# Mutating a minibinder against a cystatin domain-containing protein

The target is a cystatin domain-containing protein from Benincaseae.

Target sequence: MSSEDISIPKVDPAVPIKDVDSEEIRGFGEFAVSEHNEATGENLEFVKVINGLEQGRRGFRIDFTLVLSAKNSIGIIWTYKVKVFLNQRAGVRLLEFEAVLNENGNQS

Starting minibinder sequence: MYIFKFPVSVDMKNDKGEIVTLRVLLIFHIEGDDYSVEMLPAPDFYEKAKKLSPDQVKRAKERLERKAKLMLVLAKREKEEEEAQ

A model of the two together, with the target as the first chain:
Amino acid sequence: MSSEDISIPKVDPAVPIKDVDSEEIRGFGEFAVSEHNEATGENLEFVKVINGLEQGRRGFRIDFTLVLSAKNSIGIIWTYKVKVFLNQRAGVRLLEFEAVLNENGNQS
Amino acid sequence: MYIFKFPVSVDMKNDKGEIVTLRVLLIFHIEGDDYSVEMLPAPDFYEKAKKLSPDQVKRAKERLERKAKLMLVLAKREKEEEEAQ
Repeated sequence: MSSEDISIPKVDPAVPIKDVDSEEIRGFGEFAVSEHNEATGENLEFVKVINGLEQGRRGFRIDFTLVLSAKNSIGIIWTYKVKVFLNQRAGVRLLEFEAVLNENGNQS
Repeated sequence: MYIFKFPVSVDMKNDKGEIVTLRVLLIFHIEGDDYSVEMLPAPDFYEKAKKLSPDQVKRAKERLERKAKLMLVLAKREKEEEEAQ
């Protein structure tokens, strides 16, 4: 140990996204749905971002956690929680895509 | 003027079930509020693309273009960090 304690770099706290209707945030929502469809063979149609969190790590990574709605092939709109990340080396990737259950535990 | 370079890729599943990865280098040029992006294919891009159908190549290019639009967010934040120094 040097003359100081070793400290772990702090991760910025996740903060609410102020404008979920921005072209930027809609773009991440559309990306998440498109990548999900490619991976699973589903044909979801992006509708909108409902809310989300943004978390950055100074110049290395940005994480977006979004709650969005999408319409399935029979026209039913469901809500999904998705996580997208960006960094200089990996580009942009979908990390999580999961249906959000309502208060009764049912998918609407 | 700022120039940022980011590698991006997409994985495509071909008709044989094989995973084919296509890679490009994004080159962002940012001047004030204006920007442009170049997509520079990796040296093996076209050789790997031959393993895909024409429709699959079109879809891969669309996926890469969508990624390019989103990577602009990172490019703009890098510009802001450089301006703050």

All structures and effects on binding described here come from computational prediction, not from laboratory measurement.

## R77G

R77G, compared with the starting design, is predicted to reduce affinity for the target. Arg77, in the binder's second helix, forms a salt bridge with target Glu54 and lies against target Ile62. Glycine has no side chain to supply either interaction, and its flexibility may also weaken the helix. Nearby, binder Leu74 shifts from target Gln88 to Leu86. The starting sequence remains the working design.

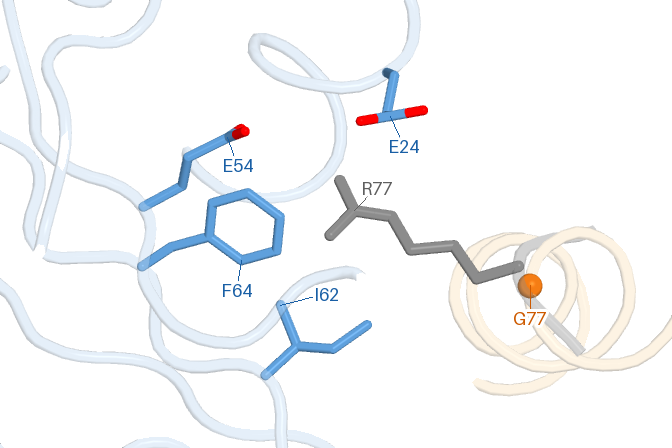
R77G, with the old side chain in gray, the new residue in orange, and target Glu24, Glu54, Ile62 and Phe64 in blue. These views use one predicted model apiece and draw its polar contacts as dashes; the description keeps to bonds found in a majority of the models.

## L70I/V73N/E78W

L70I/V73N/E78W gives a much worse predicted binder. Before these second-helix mutations, Leu70 covers target Gly27, Phe28, Phe31 and Val92, Val73 meets target Glu24 and Phe28, and Glu78 hydrogen-bonds to target Gln88. The variant cannot be placed reliably on the target, so its contacts are unknown. Disturbed packing around the target's phenylalanines is plausible, but no single mutation can be blamed. None is kept.

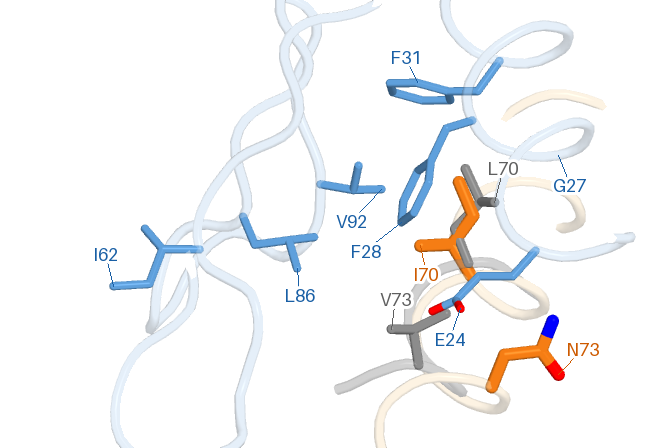
L70I and V73N, with target Glu24, Gly27, Phe28, Phe31, Ile62, Leu86 and Val92.

## L74S

After L74S, modelled binding deteriorates sharply. Leu74 projects from the binder's second helix onto target Ile62, Asn87 and Gln88. With serine there, the arrangement of the complex becomes uncertain. A small, polar side chain probably cannot fill the space that leucine occupies against the target's strands. Leucine stays.

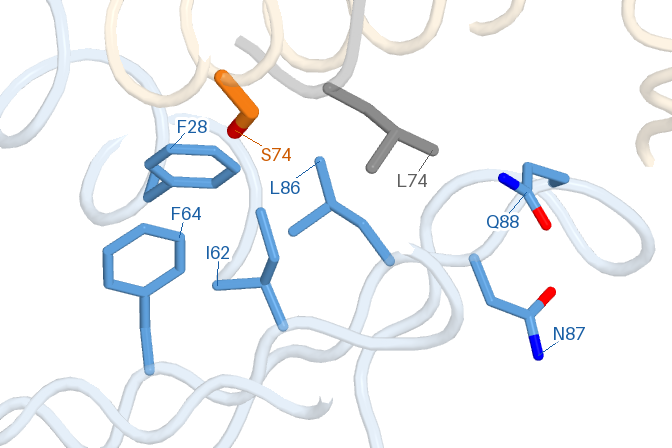
L74S, with the variant overlaid on the earlier design's pose, beside target Phe28, Ile62, Phe64, Leu86, Asn87 and Gln88.

## R59I

Relative to the working design, R59I is predicted to lower affinity. Arg59, earlier in the same binder helix, rests against target Glu38 and forms a salt bridge with it. Isoleucine only grazes that glutamate. The loss of both reach and positive charge opposite an acidic residue is the likely cost, and arginine is retained.

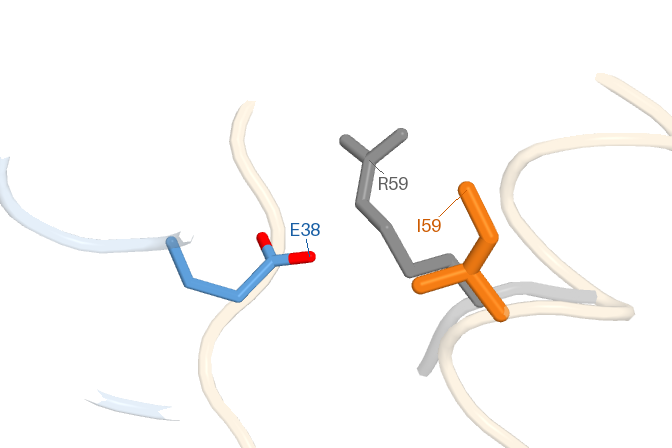
R59I beside target Glu38.

## L70V

L70V yields a worse binder in the prediction. Valine at this second-helix position meets the same target residues as leucine: Gly27, Phe28, Phe31 and Val92. Binder Arg66 even gains a hydrogen bond to target Ser34, and binder Lys69 a salt bridge to target Glu30. The contacts therefore do not explain the decline, although the shorter, β-branched valine may fit less snugly or suit the helix less well. Leu70 stays.

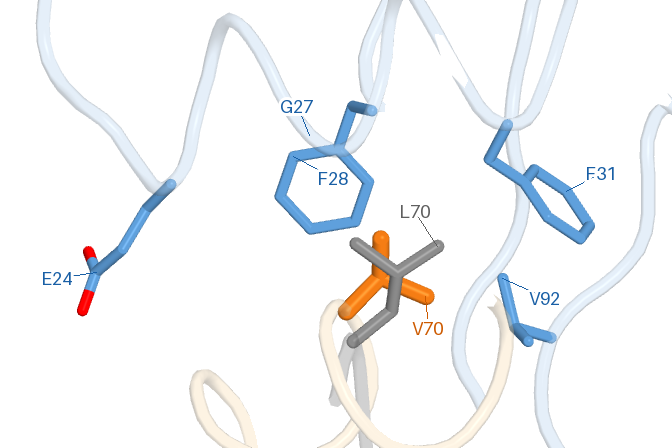
L70V among target Glu24, Gly27, Phe28, Phe31 and Val92.

## K67I

Computed binding weakens after K67I. In the binder's second helix, Lys67 lies along target Phe31 and Val92 and donates a hydrogen bond to the Val92 backbone. Isoleucine keeps both packing partners but cannot make that bond, and a new hydrogen bond from binder Ser9 to target Arg93 does not compensate. The site appears to favor a long side chain with a polar, positive tip. The mutation is dropped.

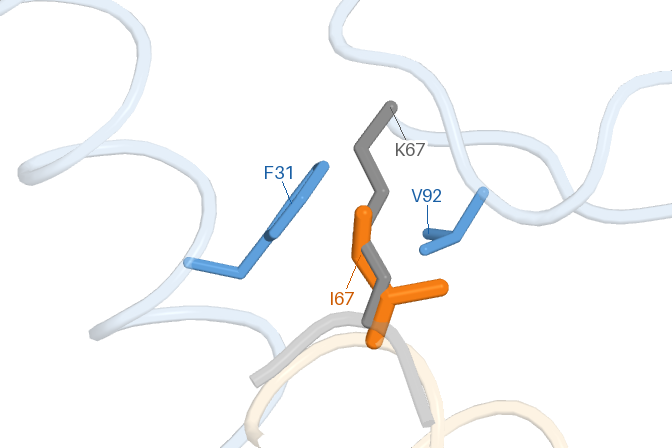
K67I with target Phe31 and Val92.

## E78M

E78M, set against the working design, is predicted to enhance affinity. Late in the binder's second helix, Glu78 hydrogen-bonds to target Gln88, whereas methionine rests against that residue. Binder Met71 also gains contact with target Leu86. Methionine may help because it is cheaper than a carboxylate to withdraw from water, or because neighboring packing adjusts. E78M enters the working design.

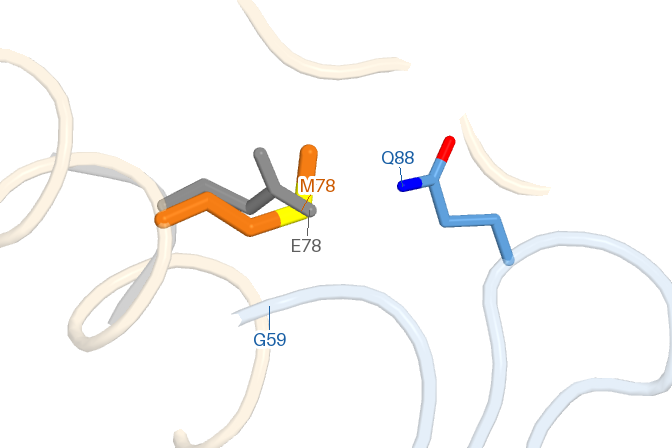
E78M with target Gly59 and Gln88.

## K58E/R66M/K67R

K58E/R66M/K67R makes a better predicted binder. All three positions lie in the second helix. Residue 58 has no lasting target contact as either lysine or glutamate. Met66 keeps the contact that arginine makes with target Phe31 and adds Ser34.

Binder Arg67 still lies against target Phe31 and Val92, but exchanges lysine's backbone hydrogen bond for a salt bridge with target Glu35. This pairing of nonpolar contact and complementary charge is an attractive explanation, though the variant cannot apportion the credit. All three mutations are carried forward.

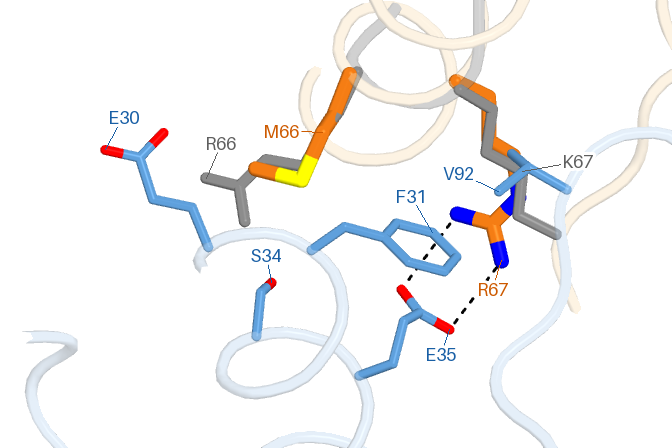
K67R and R66M, with target Glu30, Phe31, Ser34, Glu35 and Val92.

## E81P

Following E81P, predicted binding deteriorates. In the working design, Glu81, near the end of the second helix, contacts target Arg58 and hydrogen-bonds to the backbone of target Gly59. Proline loses hold of this loop and, lacking an amide hydrogen, may also distort the end of the helix. Glu81 is retained.

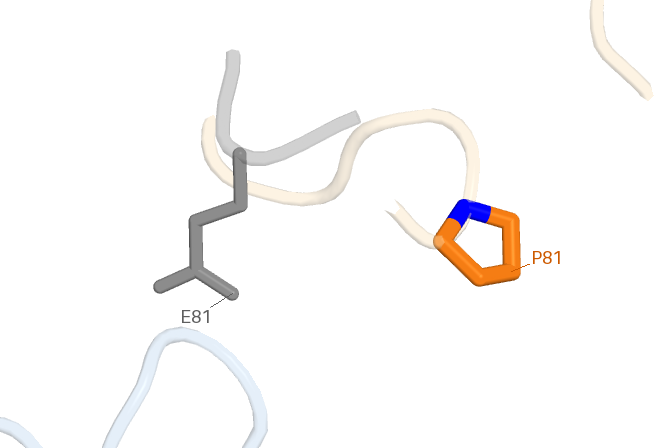
E81P, with the old binder overlaid on the new pose and no target residue near enough to draw.

## R77Y/M78S/E81D

R77Y/M78S/E81D is expected to reduce affinity relative to the working design. Along the binder's second helix, Tyr77 preserves the contact with target Ile62 but forfeits the Glu54 salt bridge. Ser78 loses the now faint contacts of methionine with target Gly59 and Gln88. Asp81 gives up the hydrogen bond to target Gly59 and forms a salt bridge with Arg58. Losing the charge pair at position 77 would fit the result of R77G, but it is not isolated here. The variant is set aside.

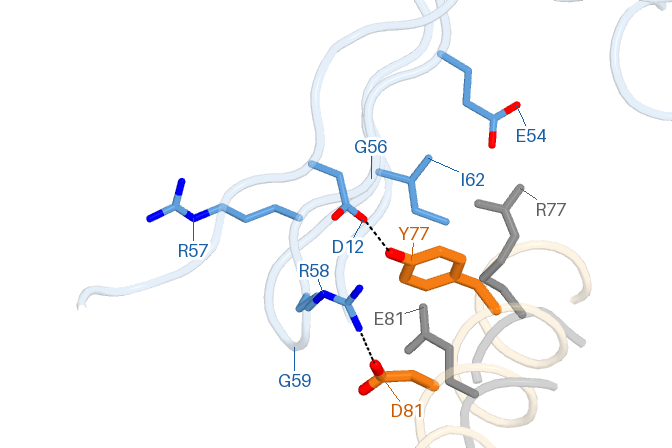
R77Y and E81D, with target Asp12, Glu54, Gly56, Arg57, Arg58, Gly59 and Ile62.

## M66S/M71T/E81T

M66S/M71T/E81T produces a far worse binder in the model. Three side chains on the second helix become shorter. Ser66 no longer engages target Phe31 and Ser34. Where Met71 sits against target Leu86, Gly91 and Val92, threonine merely brushes Leu86, and Thr81 scarcely reaches target Arg58 and Gly59. A backbone hydrogen bond appears between binder Lys5 and target Gln88, but the combined loss of contact along the helix probably outweighs it. None of the mutations is kept.

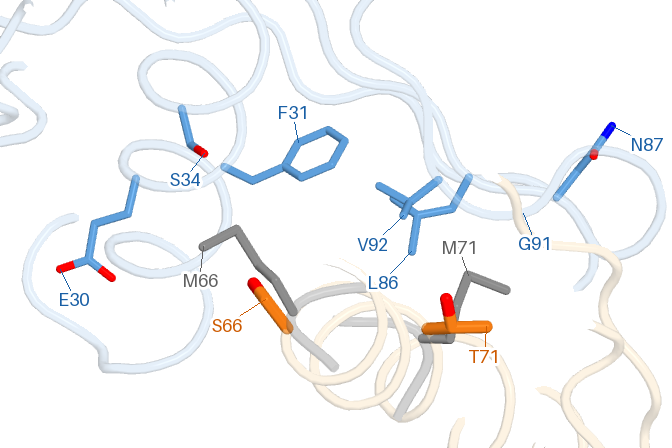
M71T and M66S, with target Glu30, Phe31, Ser34, Leu86, Asn87, Gly91 and Val92.

## F28H

With F28H in the binder, computed binding improves. This position is in the binder's second strand, and neither phenylalanine nor histidine makes sustained contact with the target. The contacts offer no explanation, though an indirect effect through the binder's own fold is possible. His28 joins the working design.

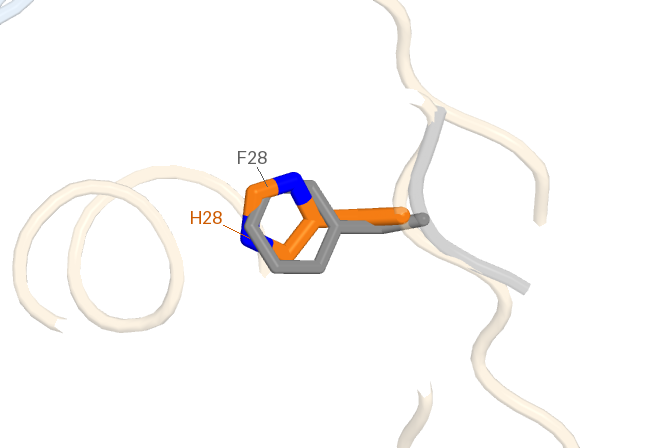
F28H in the binder, with no target residue near enough to draw.

## R67E

R67E, compared with the working design, is predicted to reduce affinity greatly. Glutamate at this second-helix position loses arginine's salt bridge with target Glu35 and makes only glancing contact with target Phe31, Gly91 and Val92. Binder Leu74 picks up target Gln88, to little avail. Charge repulsion on top of poorer packing would explain the size of the penalty. Arg67 stays.

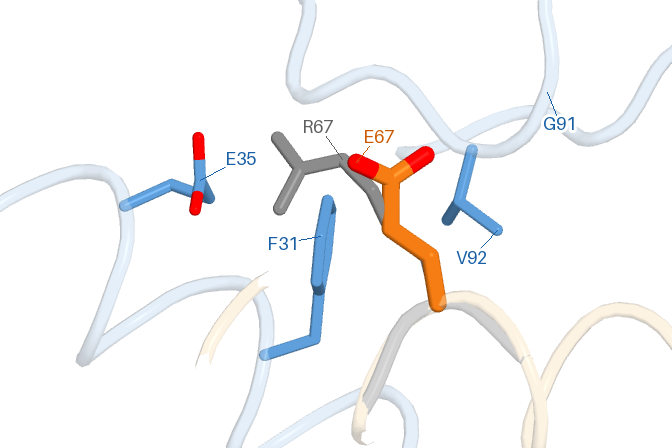
R67E with target Phe31, Glu35, Gly91 and Val92.

## K5L

K5L brings essentially no change in predicted binding. Lys5, in the binder's first strand, only skims target Gln88, and leucine makes no persistent contact. The side chain seems to contribute little at this edge of the interface. The working design keeps lysine.

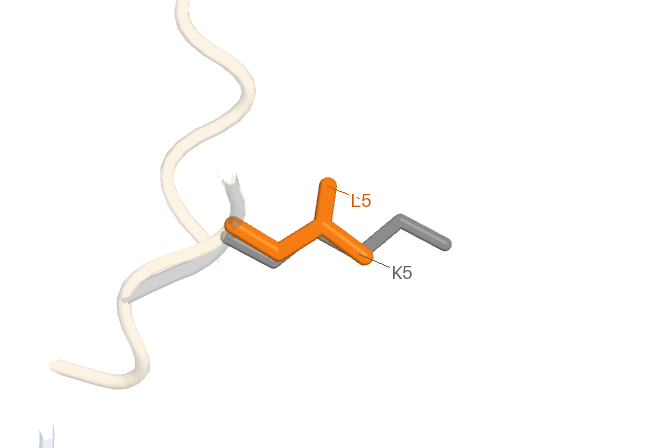
K5L, with no target residue close enough to appear.

## R59H/M71F/M78Q

Modelled binding deteriorates markedly after R59H/M71F/M78Q, all in the second helix. Arg59 has a hydrogen bond to target Ser34 and a salt bridge with Glu38, whereas histidine offers just a hydrogen bond to Glu38. Phe71 keeps methionine's target partners, Leu86, Gly91 and Val92, and adds Asn87, which binder Leu74 loses. Gln78 replaces methionine's faint contacts by lying against target Gly59 and hydrogen-bonding to its backbone and to Gln88.

New contacts thus need not mean a better fit. The missing salt bridge or crowding by the rigid phenyl ring could be responsible, but their effects cannot be separated. The variant is discarded.

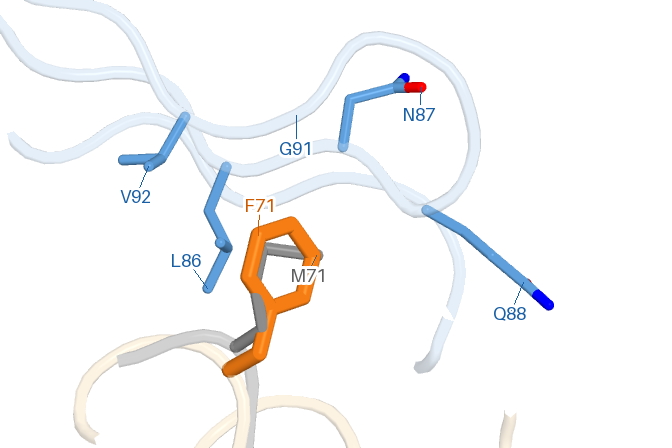
M71F with target Leu86, Asn87, Gln88, Gly91 and Val92.

## E81D

E81D is predicted to preserve the affinity of the working design. Near the end of the binder's second helix, the shorter aspartate loses the hydrogen bond to the target's Gly59 backbone and settles against target Phe60. That bond therefore appears replaceable, and the earlier decline with R77Y/M78S/E81D more likely involves position 77 or 78. Glu81 remains.

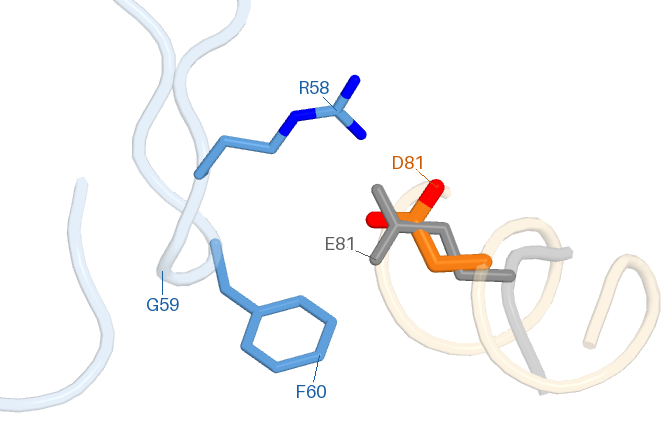
E81D with target Arg58, Gly59 and Phe60.

## K76N

K76N results in a worse predicted binder. Lys76 extends from the second helix to form a salt bridge with target Glu24. Asparagine, shorter and neutral, finds no stable partner on the target. The lost charge pair is the simplest explanation, perhaps compounded by asparagine's weaker tendency to form helices. Lysine is kept.

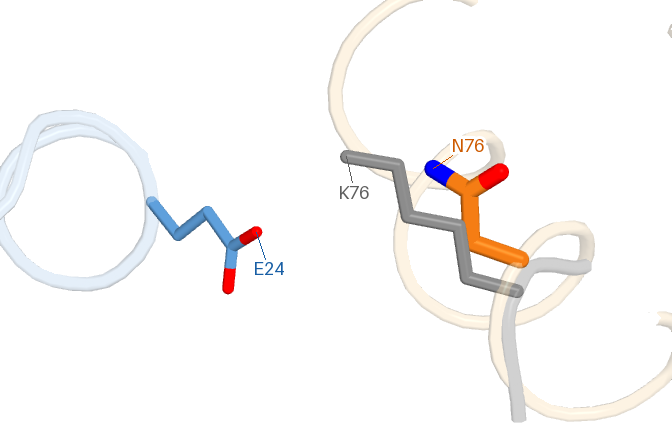
K76N beside target Glu24.

## P7I/R59K/L74A

After P7I/R59K/L74A, computed binding declines. In the binder's first strand, proline and isoleucine at position 7 both make only marginal contact around target Gln88, Arg89 and Gly91. In the second helix, Lys59 keeps the salt bridge with target Glu38 but lacks the hydrogen bond to Ser34. Ala74 hardly reaches target Leu86, whereas leucine meets Ile62, Leu86 and Asn87, and binder Met71 also loses target Val92. A gap at position 74 would agree with L74S, although the other mutations may contribute. None is adopted.

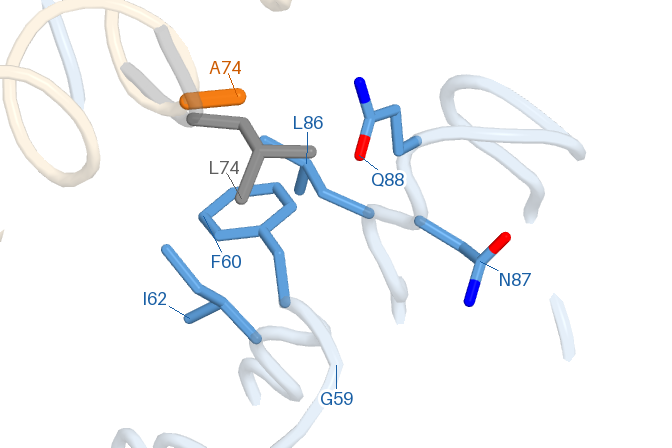
L74A with target Gly59, Phe60, Ile62, Leu86, Asn87 and Gln88.

## The final design

The best design overall carries F28H/K58E/R66M/K67R/E78M. It is predicted to bind far better than the starting design, and its interface is modelled with confidence.

Final sequence: MYIFKFPVSVDMKNDKGEIVTLRVLLIHHIEGDDYSVEMLPAPDFYEKAKKLSPDQVERAKERLEMRAKLMLVLAKRMKEEEEAQ

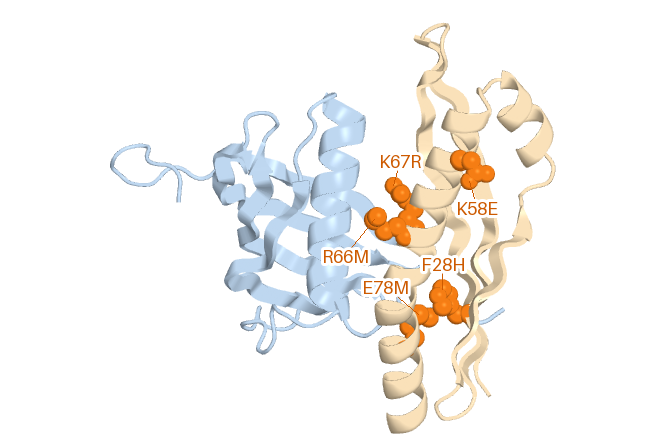
The whole final complex, with the target in pale blue, the binder in pale orange and side chains that differ from the start as orange spheres.

## What this target wants from a binder

The predictions favor a helix with a nonpolar center flanked by long, positively charged side chains. At the center, binder Leu70 and Val73 cover the target helix around Phe28 and Phe31, while binder Met71 and Leu74 meet the target strands around Ile62, Leu86 and Val92. Leucine is preferred to valine at 70, and strongly preferred to serine at 74. Support for methionine at 66 and 71 comes only from combined mutations.

Around this center, binder charges complement the target's glutamates: Arg59 pairs with Glu38, Arg67 with Glu35, Lys76 with Glu24 and Arg77 with Glu54. Arginine seems well suited to 67 and 77, where it also covers nonpolar surface. Binder Arg63 and Lys69 form further salt bridges, though no mutation tests them. The predictions also favor methionine over glutamate at binder position 78 and, for unclear reasons, histidine over phenylalanine at 28. They accept either acidic residue at 81, and lysine or leucine at 5.

The changes they disfavor are shrinking the central nonpolar side chains, removing the flanking positive charges, placing glycine at 77 or proline at 81, and especially putting serine at 74 or glutamate at 67.